# Reshaping a minibinder for BilS

An arginine on a helix of the target lies among acidic and aromatic side chains of a 63-residue minibinder. The target is BilS, a flavodoxin-like domain-containing protein from Clostridium symbiosum. All structures and outcomes here come from computation, not experiment.

Target sequence: MKYAIVYSSRTGNTRQLAEKAFEVLGEREGGECVYFGEVPAGPLEGATAQRFREAEILYAGFWTDKGNADSGILSLFKELGKTDNMPPEIILFGTAGFGADQAYYDRIIQAAACELPESVKLKASFMCQGKMQQGVLERYRSMLEANPQDGRAKLMVDNYHAALTHPDGTDMAAFQHFLISSVPAAGMGE

Starting binder: GPEFTKEEIEELEKNPSEGEEILESFAKKNGVNESEAADALERRFKKDPEKFWYFFITILFPE

Computed backbone of the complex, before any changes:
Amino acid sequence: MKYAIVYSSRTGNTRQLAEKAFEVLGEREGGECVYFGEVPAGPLEGATAQRFREAEILYAGFWTDKGNADSGILSLFKELGKTDNMPPEIILFGTAGFGADQAYYDRIIQAAACELPESVKLKASFMCQGKMQQGVLERYRSMLEANPQDGRAKLMVDNYHAALTHPDGTDMAAFQHFLISSVPAAGMGE
Amino acid sequence: GPEFTKEEIEELEKNPSEGEEILESFAKKNGVNESEAADALERRFKKDPEKFWYFFITILFPE
Repeated sequence: MKYAIVYSSRTGNTRQLAEKAFEVLGEREGGECVYFGEVPAGPLEGATAQRFREAEILYAGFWTDKGNADSGILSLFKELGKTDNMPPEIILFGTAGFGADQAYYDRIIQAAACELPESVKLKASFMCQGKMQQGVLERYRSMLEANPQDGRAKLMVDNYHAALTHPDGTDMAAFQHFLISSVPAAGMGE
Repeated sequence: GPEFTKEEIEELEKNPSEGEEILESFAKKNGVNESEAADALERRFKKDPEKFWYFFITILFPE
């Protein structure tokens, strides 16, 4: 079975997941990775576009930009759809700085799925927390200094510190289980 | 305290990714800090706290 792995990553969180997917899927029998890398630079043309078209499943990874999948990955979906190069099934994976909120993750995934061509099936999705940049901590601390009773600001500071180690080994183990479970080995090799 | 207008809320709902700018503009216009602007947003969504949290998280988590 031919598959492609594409990702958009600003600070490396999503790249770690994409590299894990490349490793895990590459170790399984019967699969052929036809593309592995970042969203292609420039217009999608020629052999690169054909590699996506040849894939039966697209694994697409994104980082969260203000509550949505980032514009790089979403622009790729639009271009693949317009040029009729989108694989028939997609698996989405992503990272967000705000952790442990499945409703928030589900909303991000639902919004990204709405950007897919109607003919494309969302087969499965996975999200985990990712390390946040230090600049947001200063913002949260300023809110807390201005109002020490602001439980929202305290929660955000606590979340920043919790995120520092993510994606961690537990996230990677969960992602590996997800990858194996979403495409059974018999279907991959047969 | 100050209140969001219907127009400001409609803009936020249409363009959640612009929420940081909308909140900043509200705070500047009304002479309040970010915590006070967040209080006003929470009051506006008092009957729908999940929607408040969605906007609050979207505004405060650029990644």

That arginine is target R152. Each variant makes replacements in the template, the best binder design so far, and is compared with it.

## T5S+T58V+E63Q

Q: Binder loop residue T5 has no stable target contact, T58 in helix 4 touches target K66, and terminal E63 forms a salt bridge with target R10. How does T5S+T58V+E63Q fare?

A: Predicted binding is improved, and this becomes the template. V58 still touches K66, while Q63 gives up the bridge and hydrogen-bonds to target Q133. Binder W53 gains a hydrogen bond to target D101. No replacement can be credited alone.

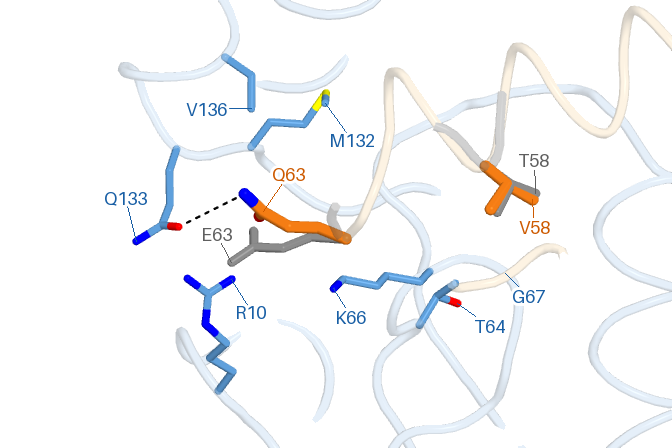
E63Q and T58V, with old side chains gray, new ones orange, and target residues including R10, K66 and Q133 blue. Throughout, dashed lines are the polar contacts of just the one model drawn; the description keeps to bonds found in a majority of the models.

## S35R

Q: Binder S35 in helix 3 touches target N147 and hydrogen-bonds to target D150 and, through its backbone, R152. What does S35R do?

A: It is predicted to diminish binding. R35 only grazes those residues, probably because a long, positive side chain fits poorly beside R152.

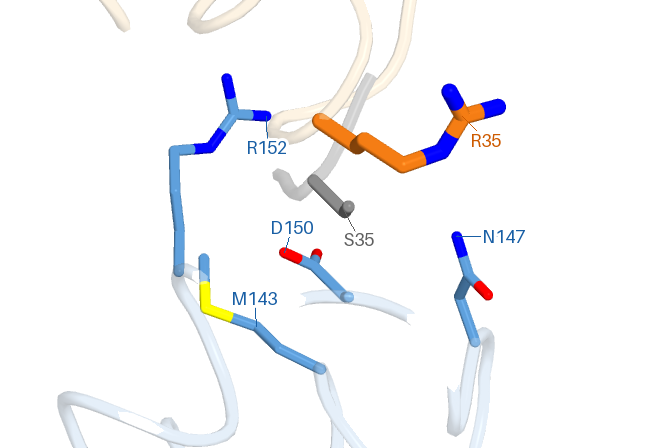
S35R beside target N147, D150 and R152.

## S17Y

Q: Binder loop residue S17 just brushes target K66 and N68. What follows from S17Y?

A: The variant scores below the template. Y17 rests against both and hydrogen-bonds to N68, but binder W53, Y54 and F61 lose contacts with target D101, Y104 and Y140, respectively. Accommodating the ring may unsettle the aromatic interface.

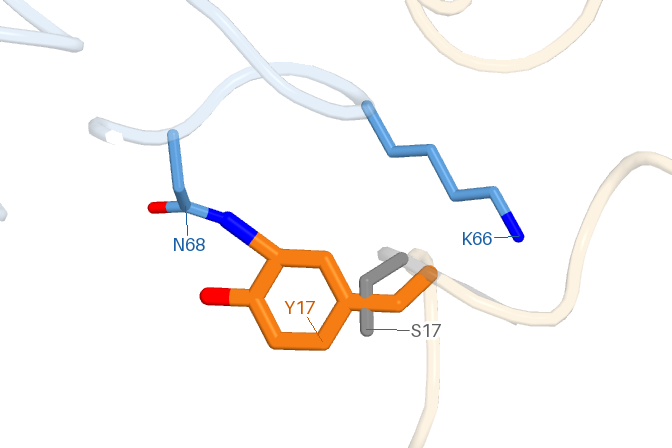
S17Y with target K66 and N68.

## E34L+V58I+Q63E

Q: Binder E34 in helix 3 pairs with target R139, V58 touches target K66, and Q63 hydrogen-bonds to target Q133. How does E34L+V58I+Q63E compare?

A: It is a poorer predicted binder. E63 restores the bridge to target R10 and I58 reaches target G67, but uncharged L34 cannot pair with R139. That loss or the extra bulk at 58 may be responsible.

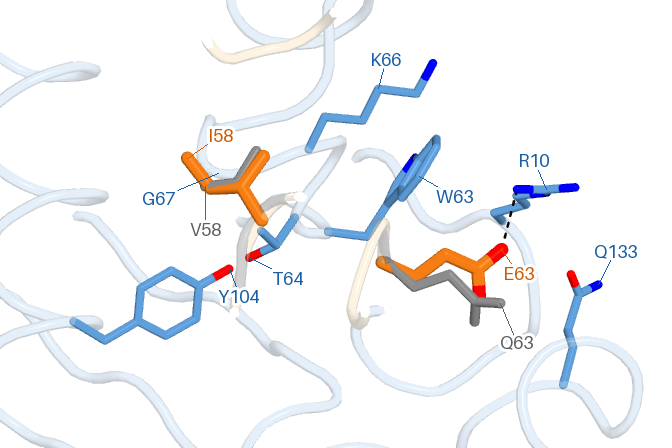
Q63E and V58I near target R10, K66 and G67.

## S35A+F56L+F61L

Q: Binder S35 hydrogen-bonds to target D150, F56 in helix 4 lies against target R152 and M156, and loop residue F61 nestles among target F98, M132, Y140, M156 and N159. What comes of S35A+F56L+F61L?

A: A large predicted loss results, and the binder cannot be placed reliably. Removing a hydroxyl and both rings together may strip away too much support.

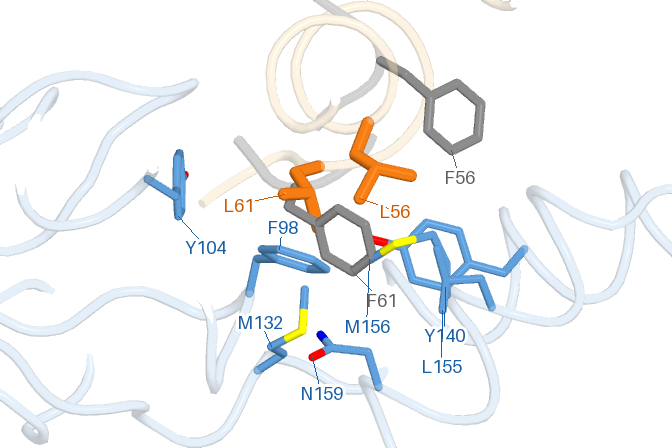
F61L and F56L with target F98, Y140 and M156.

## E20D+W53Y+Q63S

Q: Binder E20 in helix 2 pairs with target R139, W53 in helix 4 meets target F98, D101 and L155, and Q63 bonds to target G97 and Q133. What about E20D+W53Y+Q63S?

A: Predicted binding is essentially unchanged, and the template stays. D20 keeps the salt bridge, Y53 the hydrogen bond to D101, and S63 the backbone bond to G97. The preserved chemistry probably explains the tie.

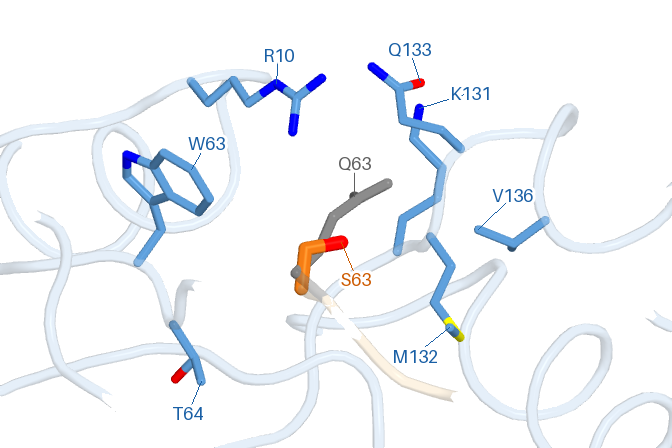
Binder Q63S near target R10, W63 and Q133.

## I57W+V58Y+F61I

Q: Binder I57 in helix 4 contacts target F98 and Y104, V58 meets target K66, and F61 fills the pocket beside target M132. Where does I57W+V58Y+F61I land?

A: It scores below the template. W57 keeps the same partners and Y58 hydrogen-bonds to target R107, but I61 retains only target F98 and M156. Binder W53 and Y54 also lose contacts, suggesting a crowded helix, a poorly filled pocket, or both.

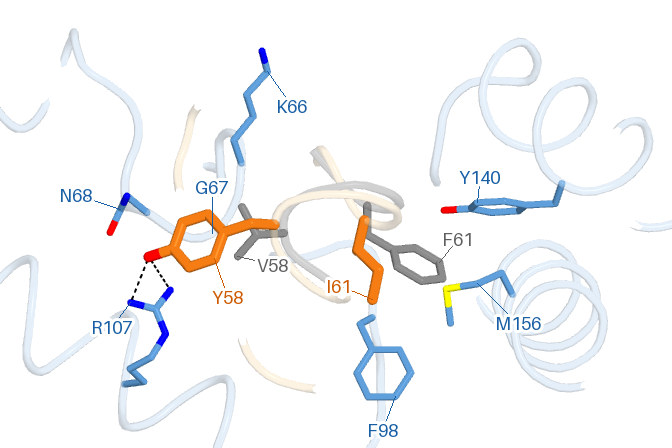
F61I and V58Y with target F98, R107 and M156.

## N33F+S35E

Q: Binder loop residue N33 skims target A146, while S35 hydrogen-bonds to target D150 and R152. What is the effect of N33F+S35E?

A: Predicted binding is reduced. F33 finds no lasting partner, and E35 loses the serine's hydrogen bonds. Glutamate may be too long here and repelled by D150, though its effect is not isolated.

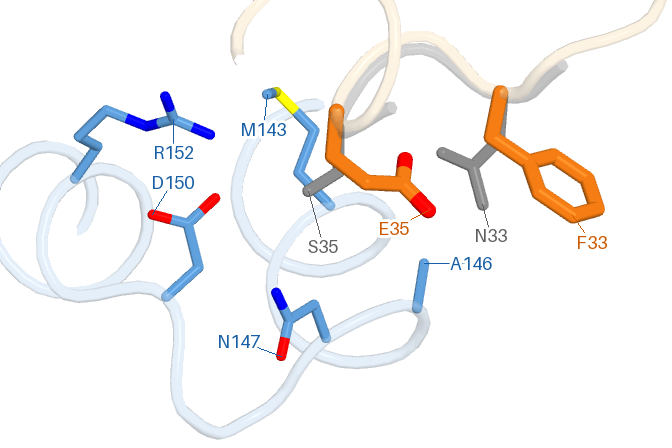
S35E and N33F near target A146, D150 and R152.

## S35N+D39Q+V58Q

Q: Binder S35 bonds to target D150, D39 on the same helix pairs with target R152, and V58 touches target K66. How does S35N+D39Q+V58Q perform?

A: It is a far poorer predicted binder, with no dependable bound arrangement to inspect. Losing S35 is a plausible cause, given the earlier variants, but the other replacements may contribute.

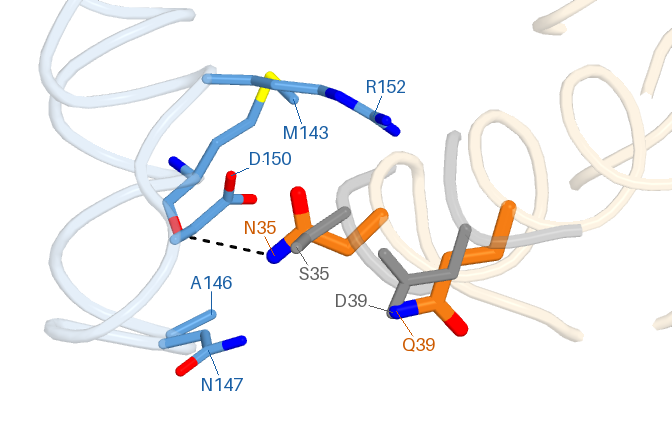
S35N and D39Q with target N147, D150 and R152.

## E34Q+D39N+F61L

Q: Binder E34 and D39 form salt bridges with target R139 and R152, respectively, and F61 occupies the hydrophobic pocket. What does E34Q+D39N+F61L bring?

A: It scores about level with the template, which is retained. Q34 makes only faint contact, N39 hydrogen-bonds to R152, and L61 meets target G97, F98, M132 and M156. Apparently neither these bridges nor the ring is indispensable.

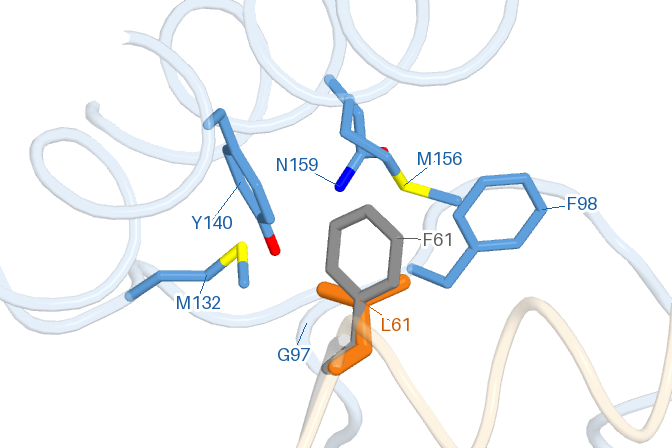
F61L among target G97, F98, M132 and M156.

## L23F

Q: Binder L23 in helix 2 has no persistent contact with the target. What happens with L23F?

A: It is predicted to boost binding and is carried forward. F23 only brushes target R139, but binder E24 gains a salt bridge to that arginine and S35 hydrogen-bonds to target N147, while some other contacts lapse. The ring may act indirectly, adjusting how the helices sit.

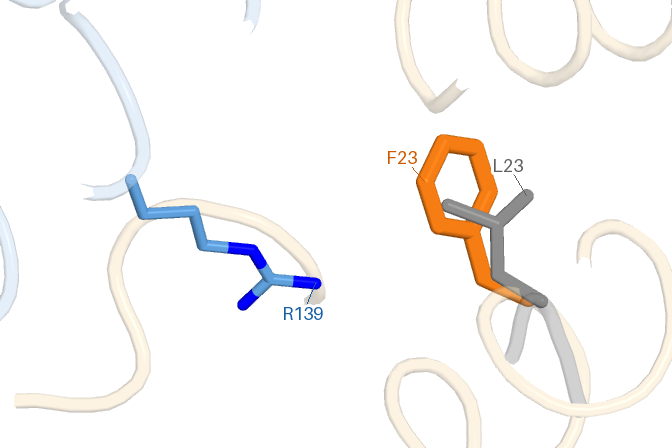
L23F beside target R139.

## D39H

Q: Binder D39 pairs its negative charge with target R152. How does D39H compare?

A: Predicted binding is about the same, so D39 stays. H39 lightly touches target N147, D150 and R152. The bridge seems expendable, perhaps because binder E42 also pairs with R152.

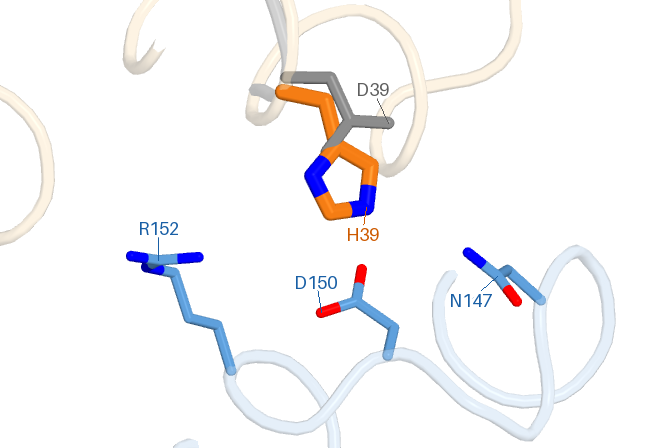
D39H with target N147, D150 and R152.

## E20Y+P62D

Q: Binder E20 pairs with target R139, and loop residue P62 shares a backbone hydrogen bond with target K66. What results from E20Y+P62D?

A: The result is a predicted loss. Y20 leans on R139, but the bridges from binder positions 20, 24 and 34 disappear. D62 pairs with target R10 and K66, yet loses the backbone bond and approaches negatively charged target D65. Either disruption could outweigh the new bridges.

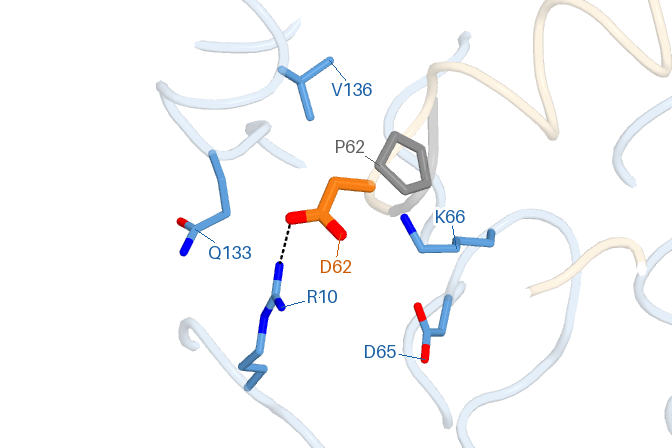
P62D near target R10, D65 and K66.

## F61L+Q63V

Q: Binder F61 sits in the pocket, while Q63 now contacts target R10, W63 and G97. How does F61L+Q63V fare?

A: It scores above the template and takes its place. L61 contacts target G97, F98 and M132, while V63 keeps the backbone bond to G97 and also touches M132. A nonpolar pair may suit this methionine, though neither replacement is tested alone.

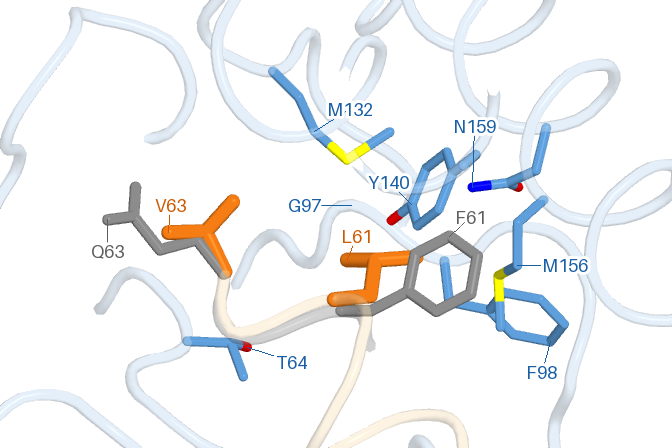
F61L and Q63V with target G97, F98 and M132.

## E11R+V63E

Q: Binder E11 in helix 1 has no regular target partner, and V63 meets target G97 and M132. What does E11R+V63E do?

A: There is no clear predicted gain or loss, and the template stands. R11 stays unengaged. E63 keeps the G97 bond and hydrogen-bonds to the backbone of target Q133 and Q134, possibly offsetting the lost M132 contact.

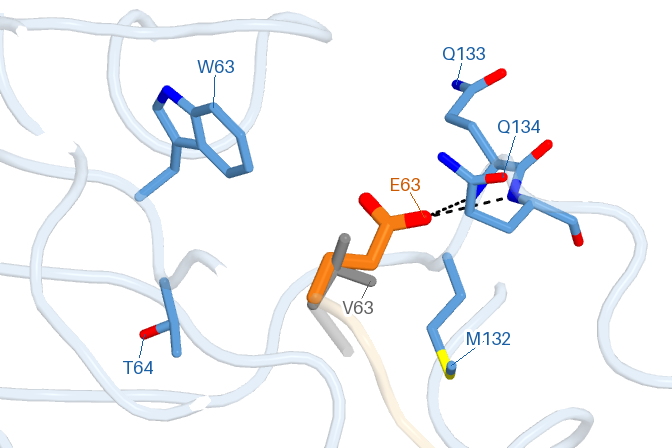
V63E near target M132, Q133 and Q134.

## A38L+L60M+L61F

Q: Binder A38 in helix 3 bonds through its backbone to target R152, L60 in helix 4 touches target R139, Y140 and M143, and L61 meets target G97, F98 and M132. What about A38L+L60M+L61F?

A: A slight predicted gain makes this the template. L38 lies against M143 and R152, M60 reaches target M156, and F61 regains target Y140, M156 and N159. Fuller hydrophobic packing may explain the small, shared benefit.

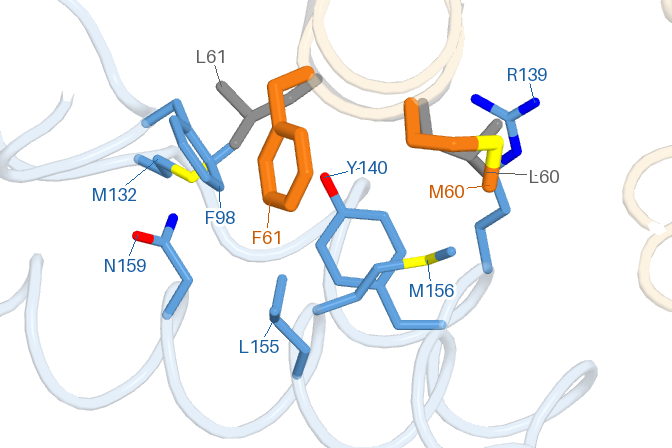
L61F and L60M among target F98, Y140 and M156.

## What the predictions favor

The best design carries T5S+L23F+A38L+T58V+L60M+E63V. It is a far better predicted binder than the start, with a confidently modelled interface.

Final binder: GPEFSKEEIEELEKNPSEGEEIFESFAKKNGVNESEALDALERRFKKDPEKFWYFFIVIMFPV

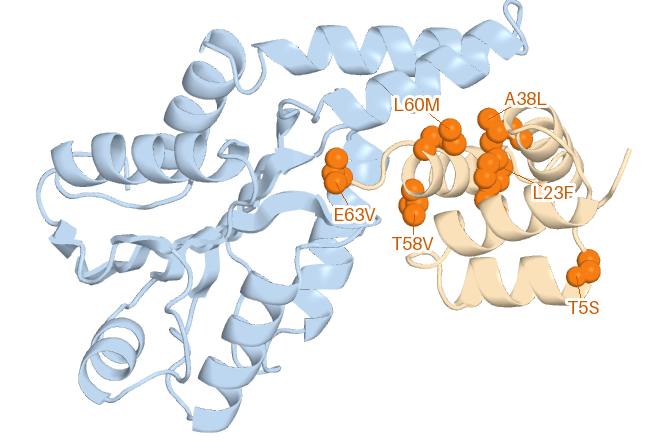
The final complex, with the target pale blue, the binder pale orange, and side chains that differ from the start as orange spheres.

The predictions favor a small hydrogen-bonding serine at binder position 35, facing target N147, D150 and R152. Every variant replacing it scores below its template, although only S35R isolates the position. They also favor acidic partners for the target's arginines: binder E20, E24 and E34 around R139, and D39 and E42 around R152, with the D39 bridge dispensable. Phenylalanine at binder position 23 helps, apparently indirectly.

Aromatic and aliphatic side chains at binder positions 38, 53, 54, 56, 57, 60 and 61 cover the surface around target F98, Y104, M132, M143 and M156. Binder position 61 accepts phenylalanine or leucine. The tail holds target K66 and G97 through its backbone, leaving position 63 fairly tolerant.

The predictions disfavor tyrosine at binder position 17 and, on evidence from combined replacements only, side chains larger than valine at 58, aspartate at 62, and stripping target R139 of its acidic partners.